The target is a calcium-binding protein from Alphaproteobacteria: MNGGNGADAFVFNSALAANIDNIIGFNVADDTIWLENAVFTGLANGILAASAFAANLTGFATDASDRIIFETDTGNLFFDVDGTGASARVQFAVLSAGLAVTNLDFFVV

The starting binder is a nanobody, numbered sequentially along its chain: QVQLQESGGGLVQAGGSLRLSCAASGNLSSLPIVGWYRQAPGKEREFVAAIFSGGLTSYADSVKGRFTISRDNAKNTVYLQMNSLKPEDTAVYYCASLKHDYWGQGTQVTVSS

Structure prediction before any mutation:
Amino acid sequence: MNGGNGADAFVFNSALAANIDNIIGFNVADDTIWLENAVFTGLANGILAASAFAANLTGFATDASDRIIFETDTGNLFFDVDGTGASARVQFAVLSAGLAVTNLDFFVV
Amino acid sequence: QVQLQESGGGLVQAGGSLRLSCAASGNLSSLPIVGWYRQAPGKEREFVAAIFSGGLTSYADSVKGRFTISRDNAKNTVYLQMNSLKPEDTAVYYCASLKHDYWGQGTQVTVSS
Repeated sequence: MNGGNGADAFVFNSALAANIDNIIGFNVADDTIWLENAVFTGLANGILAASAFAANLTGFATDASDRIIFETDTGNLFFDVDGTGASARVQFAVLSAGLAVTNLDFFVV
Repeated sequence: QVQLQESGGGLVQAGGSLRLSCAASGNLSSLPIVGWYRQAPGKEREFVAAIFSGGLTSYADSVKGRFTISRDNAKNTVYLQMNSLKPEDTAVYYCASLKHDYWGQGTQVTVSS
């Protein structure tokens, strides 16, 4: 996926692990990643809850509430259905490393 | 710094309609996502509807078909048209710039049976 000028929505509505999208030029001020909750199960509609988001150097959940994890030094984005639980994370996208991504960059539909 | 101000709340009978307005102090067209959340007494704030700068809309299941979100960039205002209101729609409704976490003060909507 490649973001242009203005506010872009990058929609993820297909099976995880089958589609790892490269998002080139994601603008944290203007752009939004849309997560369909039929695919990203267990997420409440609306902006992603802060408790469901983690950004770190490992790319792994740090507590049981984490769902979306941004690995800051690689740009990898993961979904983990149970956080620190037994289920393995799944990569669904990659952004530029070092972006100041927060929960406000994700909208659950 | 963007300021958001809600208006249009009030008391309405079940089955009635209200239109809420959210006036932005800055350029509305520069806000990627503007939306409405609501909070009933004793409950957590919940998503109602959002409109993106490109015109796409999203609604909570509980309001689909009854509420319509719209935007008038010339007036720097986002609207929430609420039809077929039910007592469970009673809440304080907050307008927000969701990407920037800017929130209004809220407007009370009370739906009597």

Every structure and effect described here is a prediction, and none rests on a binding measurement.

## Mutant 1: P32V + F52Y

In the starting template, P32 in CDR1 rests against the target's A7 and D30, while F52 in CDR2 lies across the target's strand residues T32, W34 and F107. The mutant ranks worse, and both mutations are dropped.

V32 keeps proline's partners. Y52 hydrogen-bonds to the backbone of target A7 and meets A7, D8, A9 and W34, but leaves T32 and F107. The hydroxyl may draw the ring off a better hydrophobic seat, though P32V could share the blame.

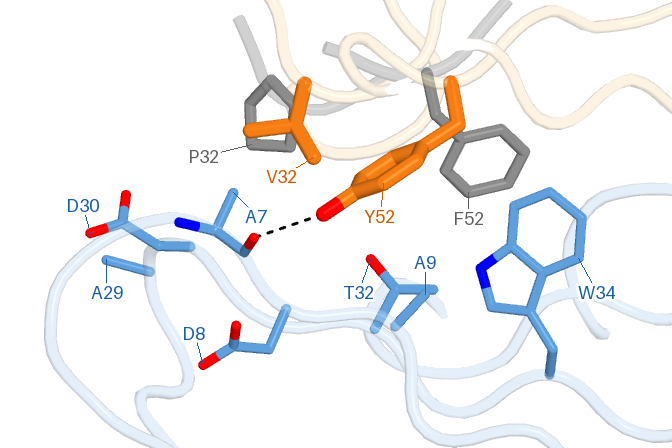
F52Y and P32V near target A7, D30, T32 and W34, with old side chains gray, new ones orange and target residues blue. These views use one predicted model apiece and draw its polar contacts as dashes; the text counts only contacts that most of the models share.

## Mutant 2: T57L + D101N

T57 in CDR2 has no stable partner, and D101 in CDR3 leans on the target's helical L104. The pair is predicted to be tolerated, with no real gain, so the template stays.

L57 only grazes target W34, and N101 retains L104. Asparagine is shaped much like aspartate, which suggests that this contact can do without a negative charge.

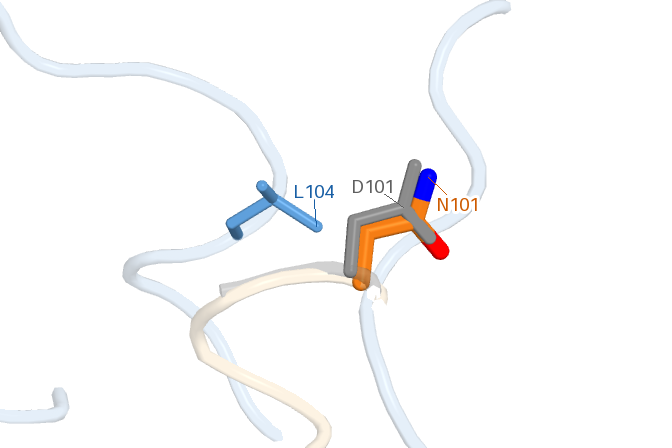
D101N beside target L104.

## Mutant 3: L31I + S53R

L31 in CDR1 makes no lasting contact, while S53 in CDR2 just brushes the target's A7. This mutant ranks better and becomes the template.

I31 still has no steady partner, but R53 forms a salt bridge with target D30. A long, positive side chain suits this acidic loop and is the likelier source of the gain, although neither mutation is tested alone.

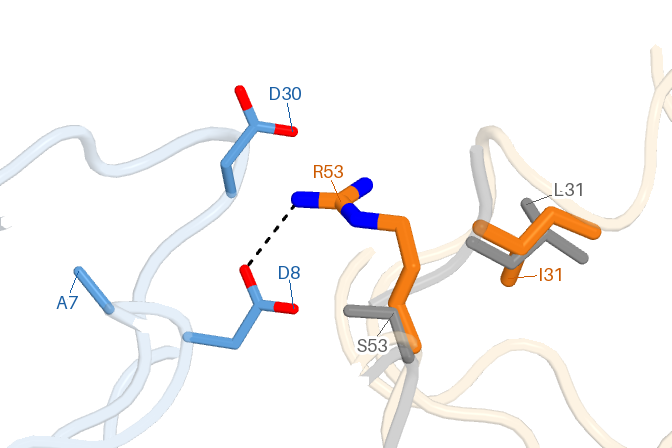
S53R and L31I with target A7, D8 and D30.

## Mutant 4: F52L + S58R

F52 covers the target's T32, W34 and F107, and S58 in CDR2 also touches F107. Replacing both is predicted to be damaging, and the template is retained.

L52 shifts to target D8, A9 and W34, and R58 lies against W34 and V109. Both leave F107, which binder L98 picks up, while binder I33 loses target T32. Leucine probably cannot cover the strands as a flat ring does, but the arginine's share is unresolved.

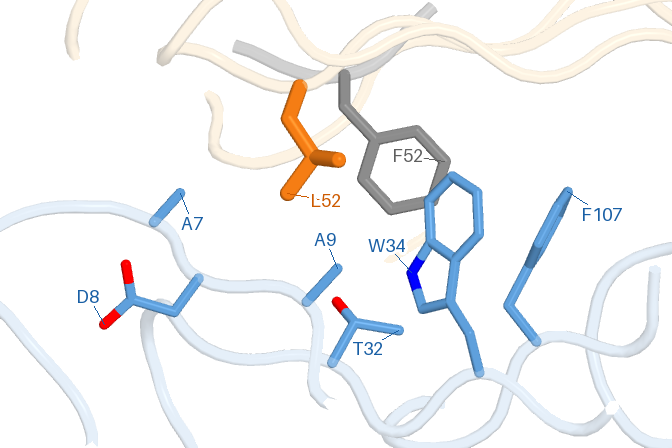
F52L among target D8, A9, T32, W34 and F107.

## Mutant 5: K99R

K99 in CDR3 hydrogen-bonds to the backbone of the target's V28 and D31, lies along D31 and forms a salt bridge with D105. With arginine here, the design ranks far worse and is discarded.

No reliable binding mode emerges. Since the charge is preserved, shape is the likely problem: lysine's compact tip may fit among these oxygens where a broad guanidinium group cannot.

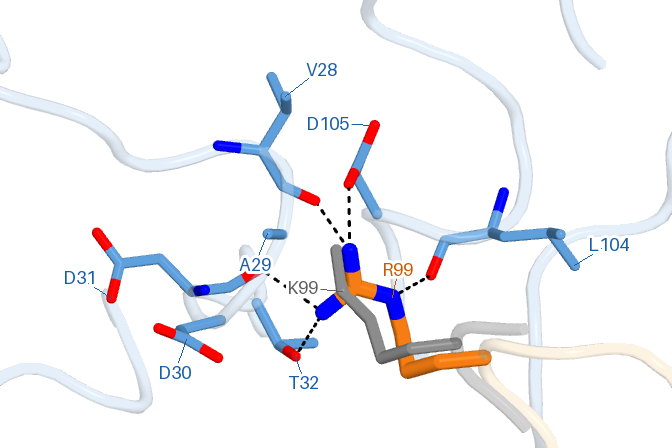
K99R with target V28, D31 and D105.

## Mutant 6: F52V + H100I

F52 spans the target's T32, W34 and F107, whereas H100 in CDR3 only skims the target's loop residue A29. The combination ranks worse and is not kept.

Of the ring's partners, V52 holds only W34, and I100 faintly contacts target L104. Binder I33 moves from T32 to F107, R53 reaches G6, and S58 meets W34. Valine seems too small to span the patch, though H100I may also contribute.

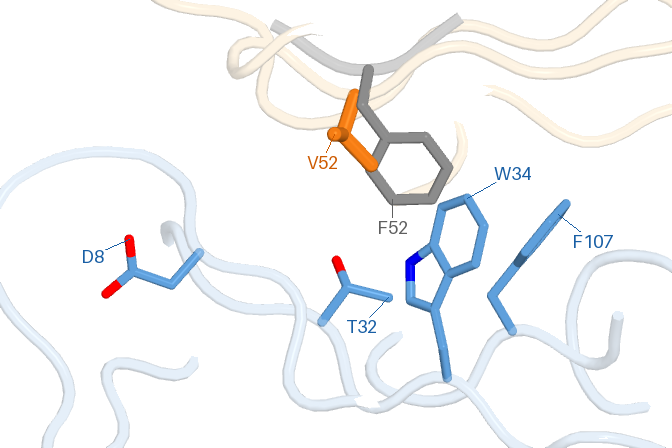
F52V facing target T32, W34 and F107.

## Mutant 7: D101K

Binder D101 sits against the target's L104. Reversing its charge is predicted to be severely damaging, so aspartate stays.

K101 still touches L104, and the binder even adds contacts, from F52 to target A9 and from L98 to target F107. These do not explain the loss. Given the earlier asparagine result, either the extra length or the positive charge may be unwelcome.

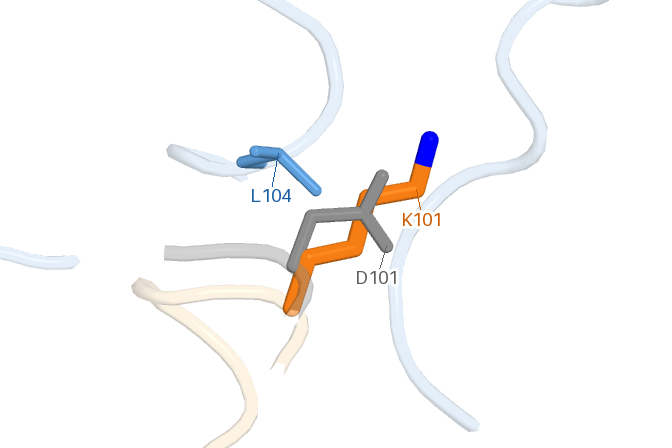
D101K next to target L104.

## Mutant 8: P32L

In the current template, P32 contacts the target's D30. Leucine in its place ranks worse and is set aside.

L32 reaches both A7 and D30, and binder K99 adds target A29, so the extra contact brings no benefit. Proline restricts the backbone and may hold CDR1 in a useful shape, an idea that also fits the valine in mutant 1.

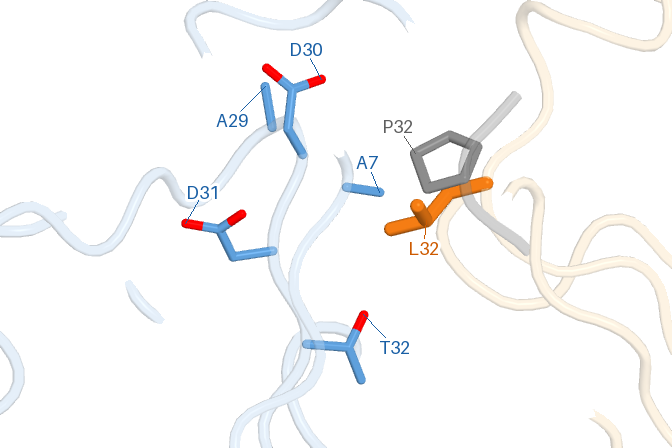
P32L near target A7, A29 and D30.

## Mutant 9: I33E

I33 in CDR1 nestles against the target's strand residue T32. The glutamate mutant ranks far worse, leaving the template unchanged.

The complex can no longer be modelled with confidence. Glutamate would put a charge into a formerly nonpolar contact, next to the target's acidic D30 and D31, so both repulsion and the cost of shedding water are plausible causes.

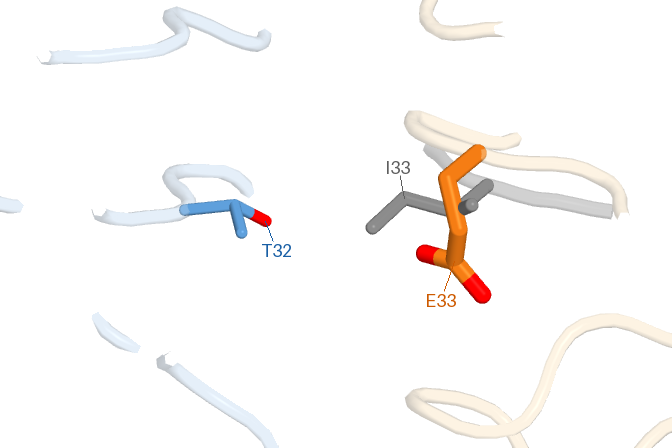
I33E opposite target T32.

## Mutant 10: S58G

Binder S58 touches the target's F107. Removing its side chain is predicted to be advantageous, and this mutant becomes the template.

G58 makes only slight contact with target W34, but the binder's framework residue F47 now reaches V109, and F52 reaches A9. The extra room or backbone freedom may let these rings settle more closely against the target.

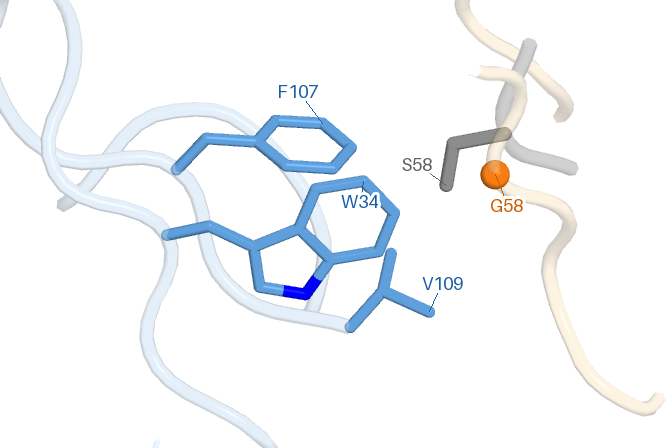
S58G with target W34, F107 and V109.

## Mutant 11: L28I + T57L

L28 in CDR1 has no consistent partner, and T57 now lightly brushes the target's W34. Together the mutations rank worse, and neither is carried forward.

Contacts at both positions look unchanged, but binder F47 loses target V109. T57L was part of a tolerated pair on an earlier template, so L28I may be responsible, perhaps through the shape of CDR1.

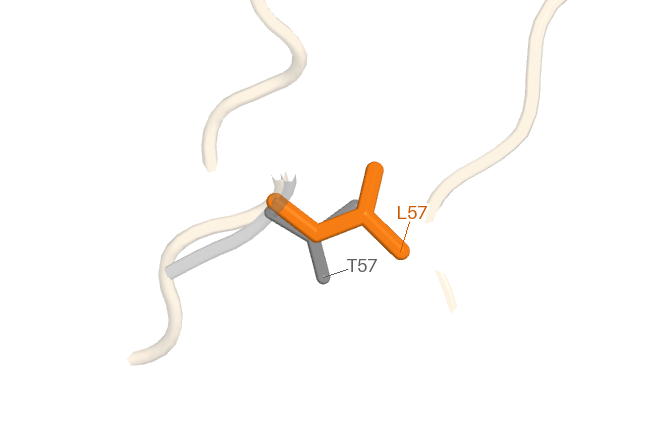
T57L, with no target residue close enough to be drawn.

## Mutant 12: L28I + L56E

Binder L28 lacks a steady contact, while L56 in CDR2 lies against the target's W34. This pairing is predicted to be damaging, so the template stands.

I28 finds no partner, E56 keeps W34, and binder F47 again loses target V109. The recurrence points toward L28I, the shared mutation, without isolating it or revealing the effect of L56E.

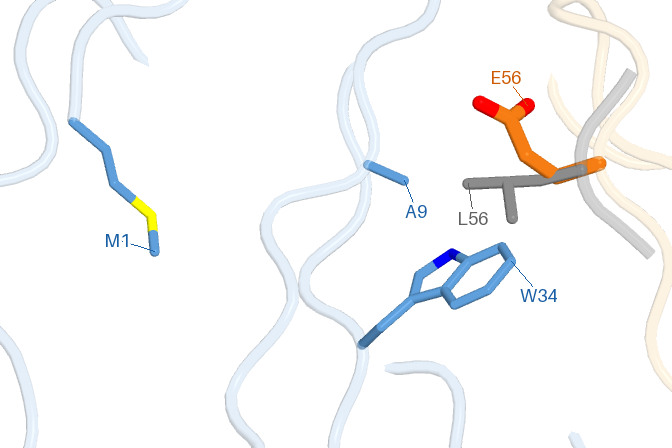
L56E with target M1, A9 and W34.

## Mutant 13: P32F + A50S + Y59R

P32 meets the target's D30. In CDR2, A50 sits against the target's F107 and Y59 grazes V109. The triple mutant ranks far worse and is rejected.

No dependable binding mode is found. Phenylalanine may crowd the loop at position 32, serine adds polarity beside an aromatic ring, and arginine brings a charge near a hydrophobic residue. Any of them could be responsible.

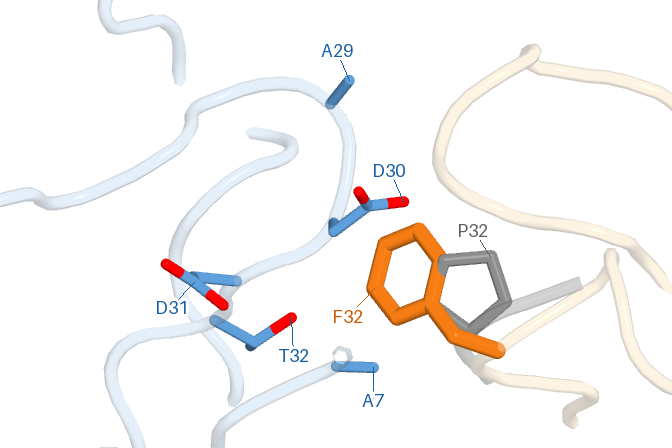
P32F laid onto the template's pose, near target A7, D30 and T32.

## Mutant 14: L56E + G58S + H100Q

Binder L56 rests on the target's W34, G58 is at the edge of the same ring, and H100 skims the target's A29. The mutant ranks better, and all three mutations enter the template.

E56 keeps W34, the restored S58 regains F107, and Q100 stays in faint contact with A29. Binder F47 and F52 lose V109 and A9, respectively. The contacts offer no clear explanation, and no single mutation can be credited. Still, L56E evidently fits in this combination, perhaps because its methylene groups can lie on the ring while its charge faces water.

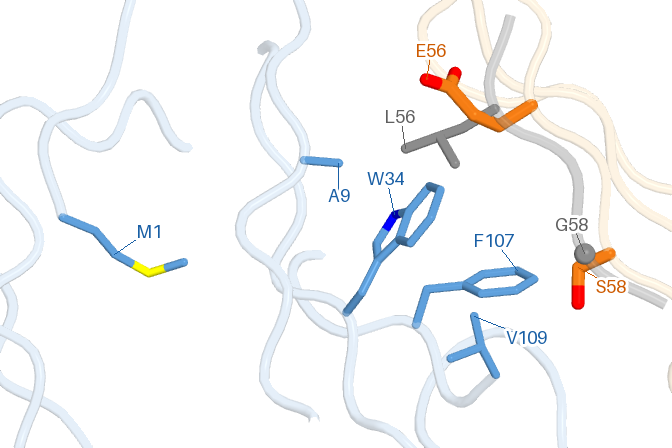
L56E and G58S near target W34, F107 and V109.

## Mutant 15: S58I

The binder's restored S58 contacts the target's F107. Isoleucine is predicted to be tolerated, ranking about level with the template, which keeps its serine.

I58 touches target W34, F107 and V109. This hydrophobic patch apparently has room for a branched side chain, but covering more of it brings no clear reward.

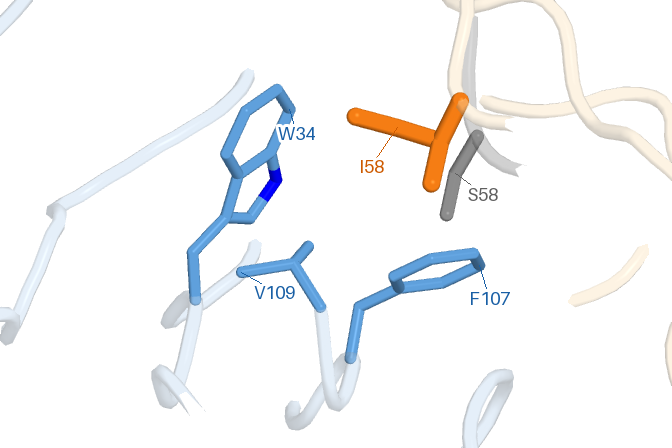
S58I against target W34, F107 and V109.

## Mutant 16: P32G + S58A + D101P

Binder P32 now only brushes the target's A7, A29 and D30, while S58 touches F107 and D101 touches L104. Changing all three is predicted to be severely damaging, and the template stays.

The model gives no trustworthy placement. Position 58 has accepted both smaller and larger residues, so suspicion falls on the backbone changes: glycine may loosen CDR1, and proline may distort CDR3.

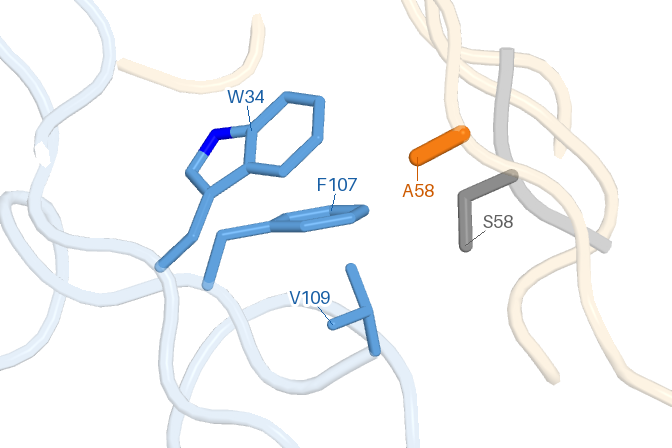
S58A near target W34, F107 and V109.

## Mutant 17: K99N

Binder K99 now hydrogen-bonds to the backbone of the target's V28, D31 and L104, lies along D30 and D31, and pairs with D105. Asparagine ranks far worse, so lysine remains.

The binding mode becomes too uncertain to read. A short, neutral side chain cannot form the salt bridge and probably falls short of the backbone oxygens. Together with K99R, this suggests that the site needs lysine's particular reach, charge and compact tip.

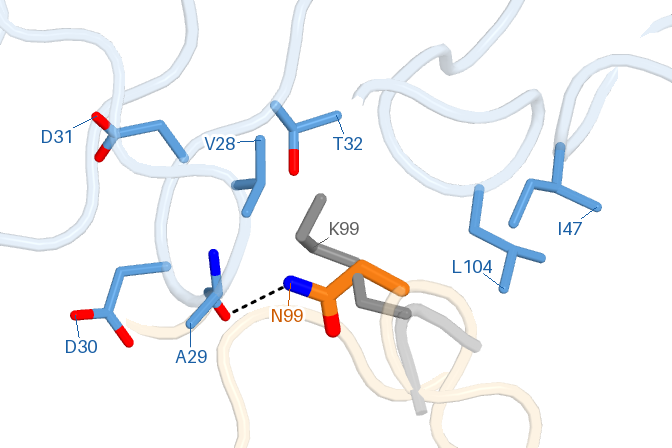
K99N with target V28, D30, D31 and L104.

## Mutant 18: F52L + R53K

Binder F52 covers the target's T32, W34 and F107, while R53 touches A7 and forms a salt bridge with D30. The double mutant ranks far worse and is dropped.

L52 contacts only A9 and W34, and K53 hardly reaches D30, losing the bridge. Elsewhere in the binder, S58 gains target W34, L98 trades I47 for F107, and K99 loses D30 and its hydrogen bond to L104. Disturbing the aromatic patch and the acidic loop together probably explains the size of the drop.

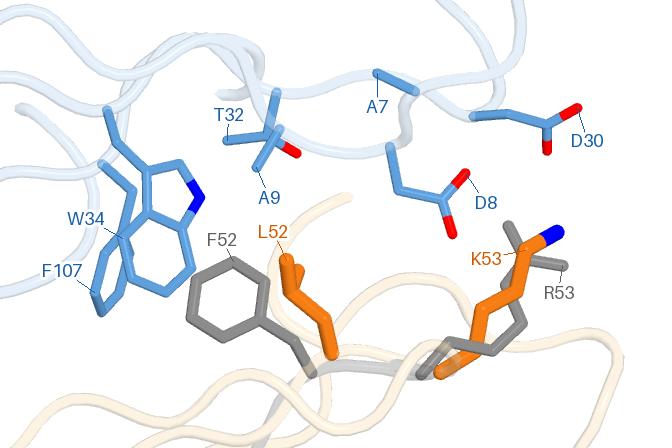
F52L and R53K with target A7, D30, T32, W34 and F107.

## What the target wants

The best design is mutant 14, carrying L31I + S53R + L56E + H100Q: QVQLQESGGGLVQAGGSLRLSCAASGNLSSIPIVGWYRQAPGKEREFVAAIFRGGETSYADSVKGRFTISRDNAKNTVYLQMNSLKPEDTAVYYCASLKQDYWGQGTQVTVSS

It ranks far better than the starting nanobody, and its interface is predicted with moderate confidence.

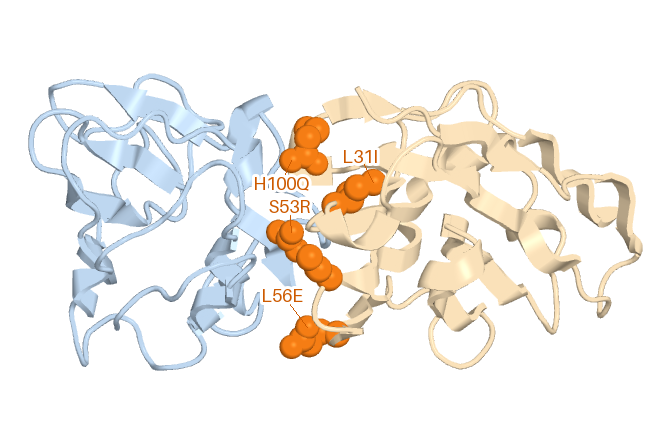
The final complex, with the target pale blue, the binder pale orange and side chains that differ from the start as orange spheres.

At the target's acidic surface, the predictions favor precisely placed positive charges: lysine at binder position 99 for D105 and the nearby backbone, and probably arginine at 53 for D30. On the target's strands, they favor nonpolar side chains, with isoleucine at 33 against T32 and phenylalanine at 52 across T32, W34 and F107. Every replacement of F52 loses T32 and F107 and ranks worse, though always alongside another mutation.

Binder F47 and A50 also cover target F107, and Y37 hydrogen-bonds to the backbone of target I47, but none is tested alone. Binder position 58 is more permissive, accepting glycine, serine or isoleucine depending on the template, and 56 can take glutamate. The predictions favor proline at 32 and a short aspartate or asparagine at 101, against target L104.

They argue against replacing K99, even with arginine, and against glutamate at 33, lysine at 101 and possibly isoleucine at 28. Above all, they favor preserving the lysine and aromatic anchors over simply adding contacts.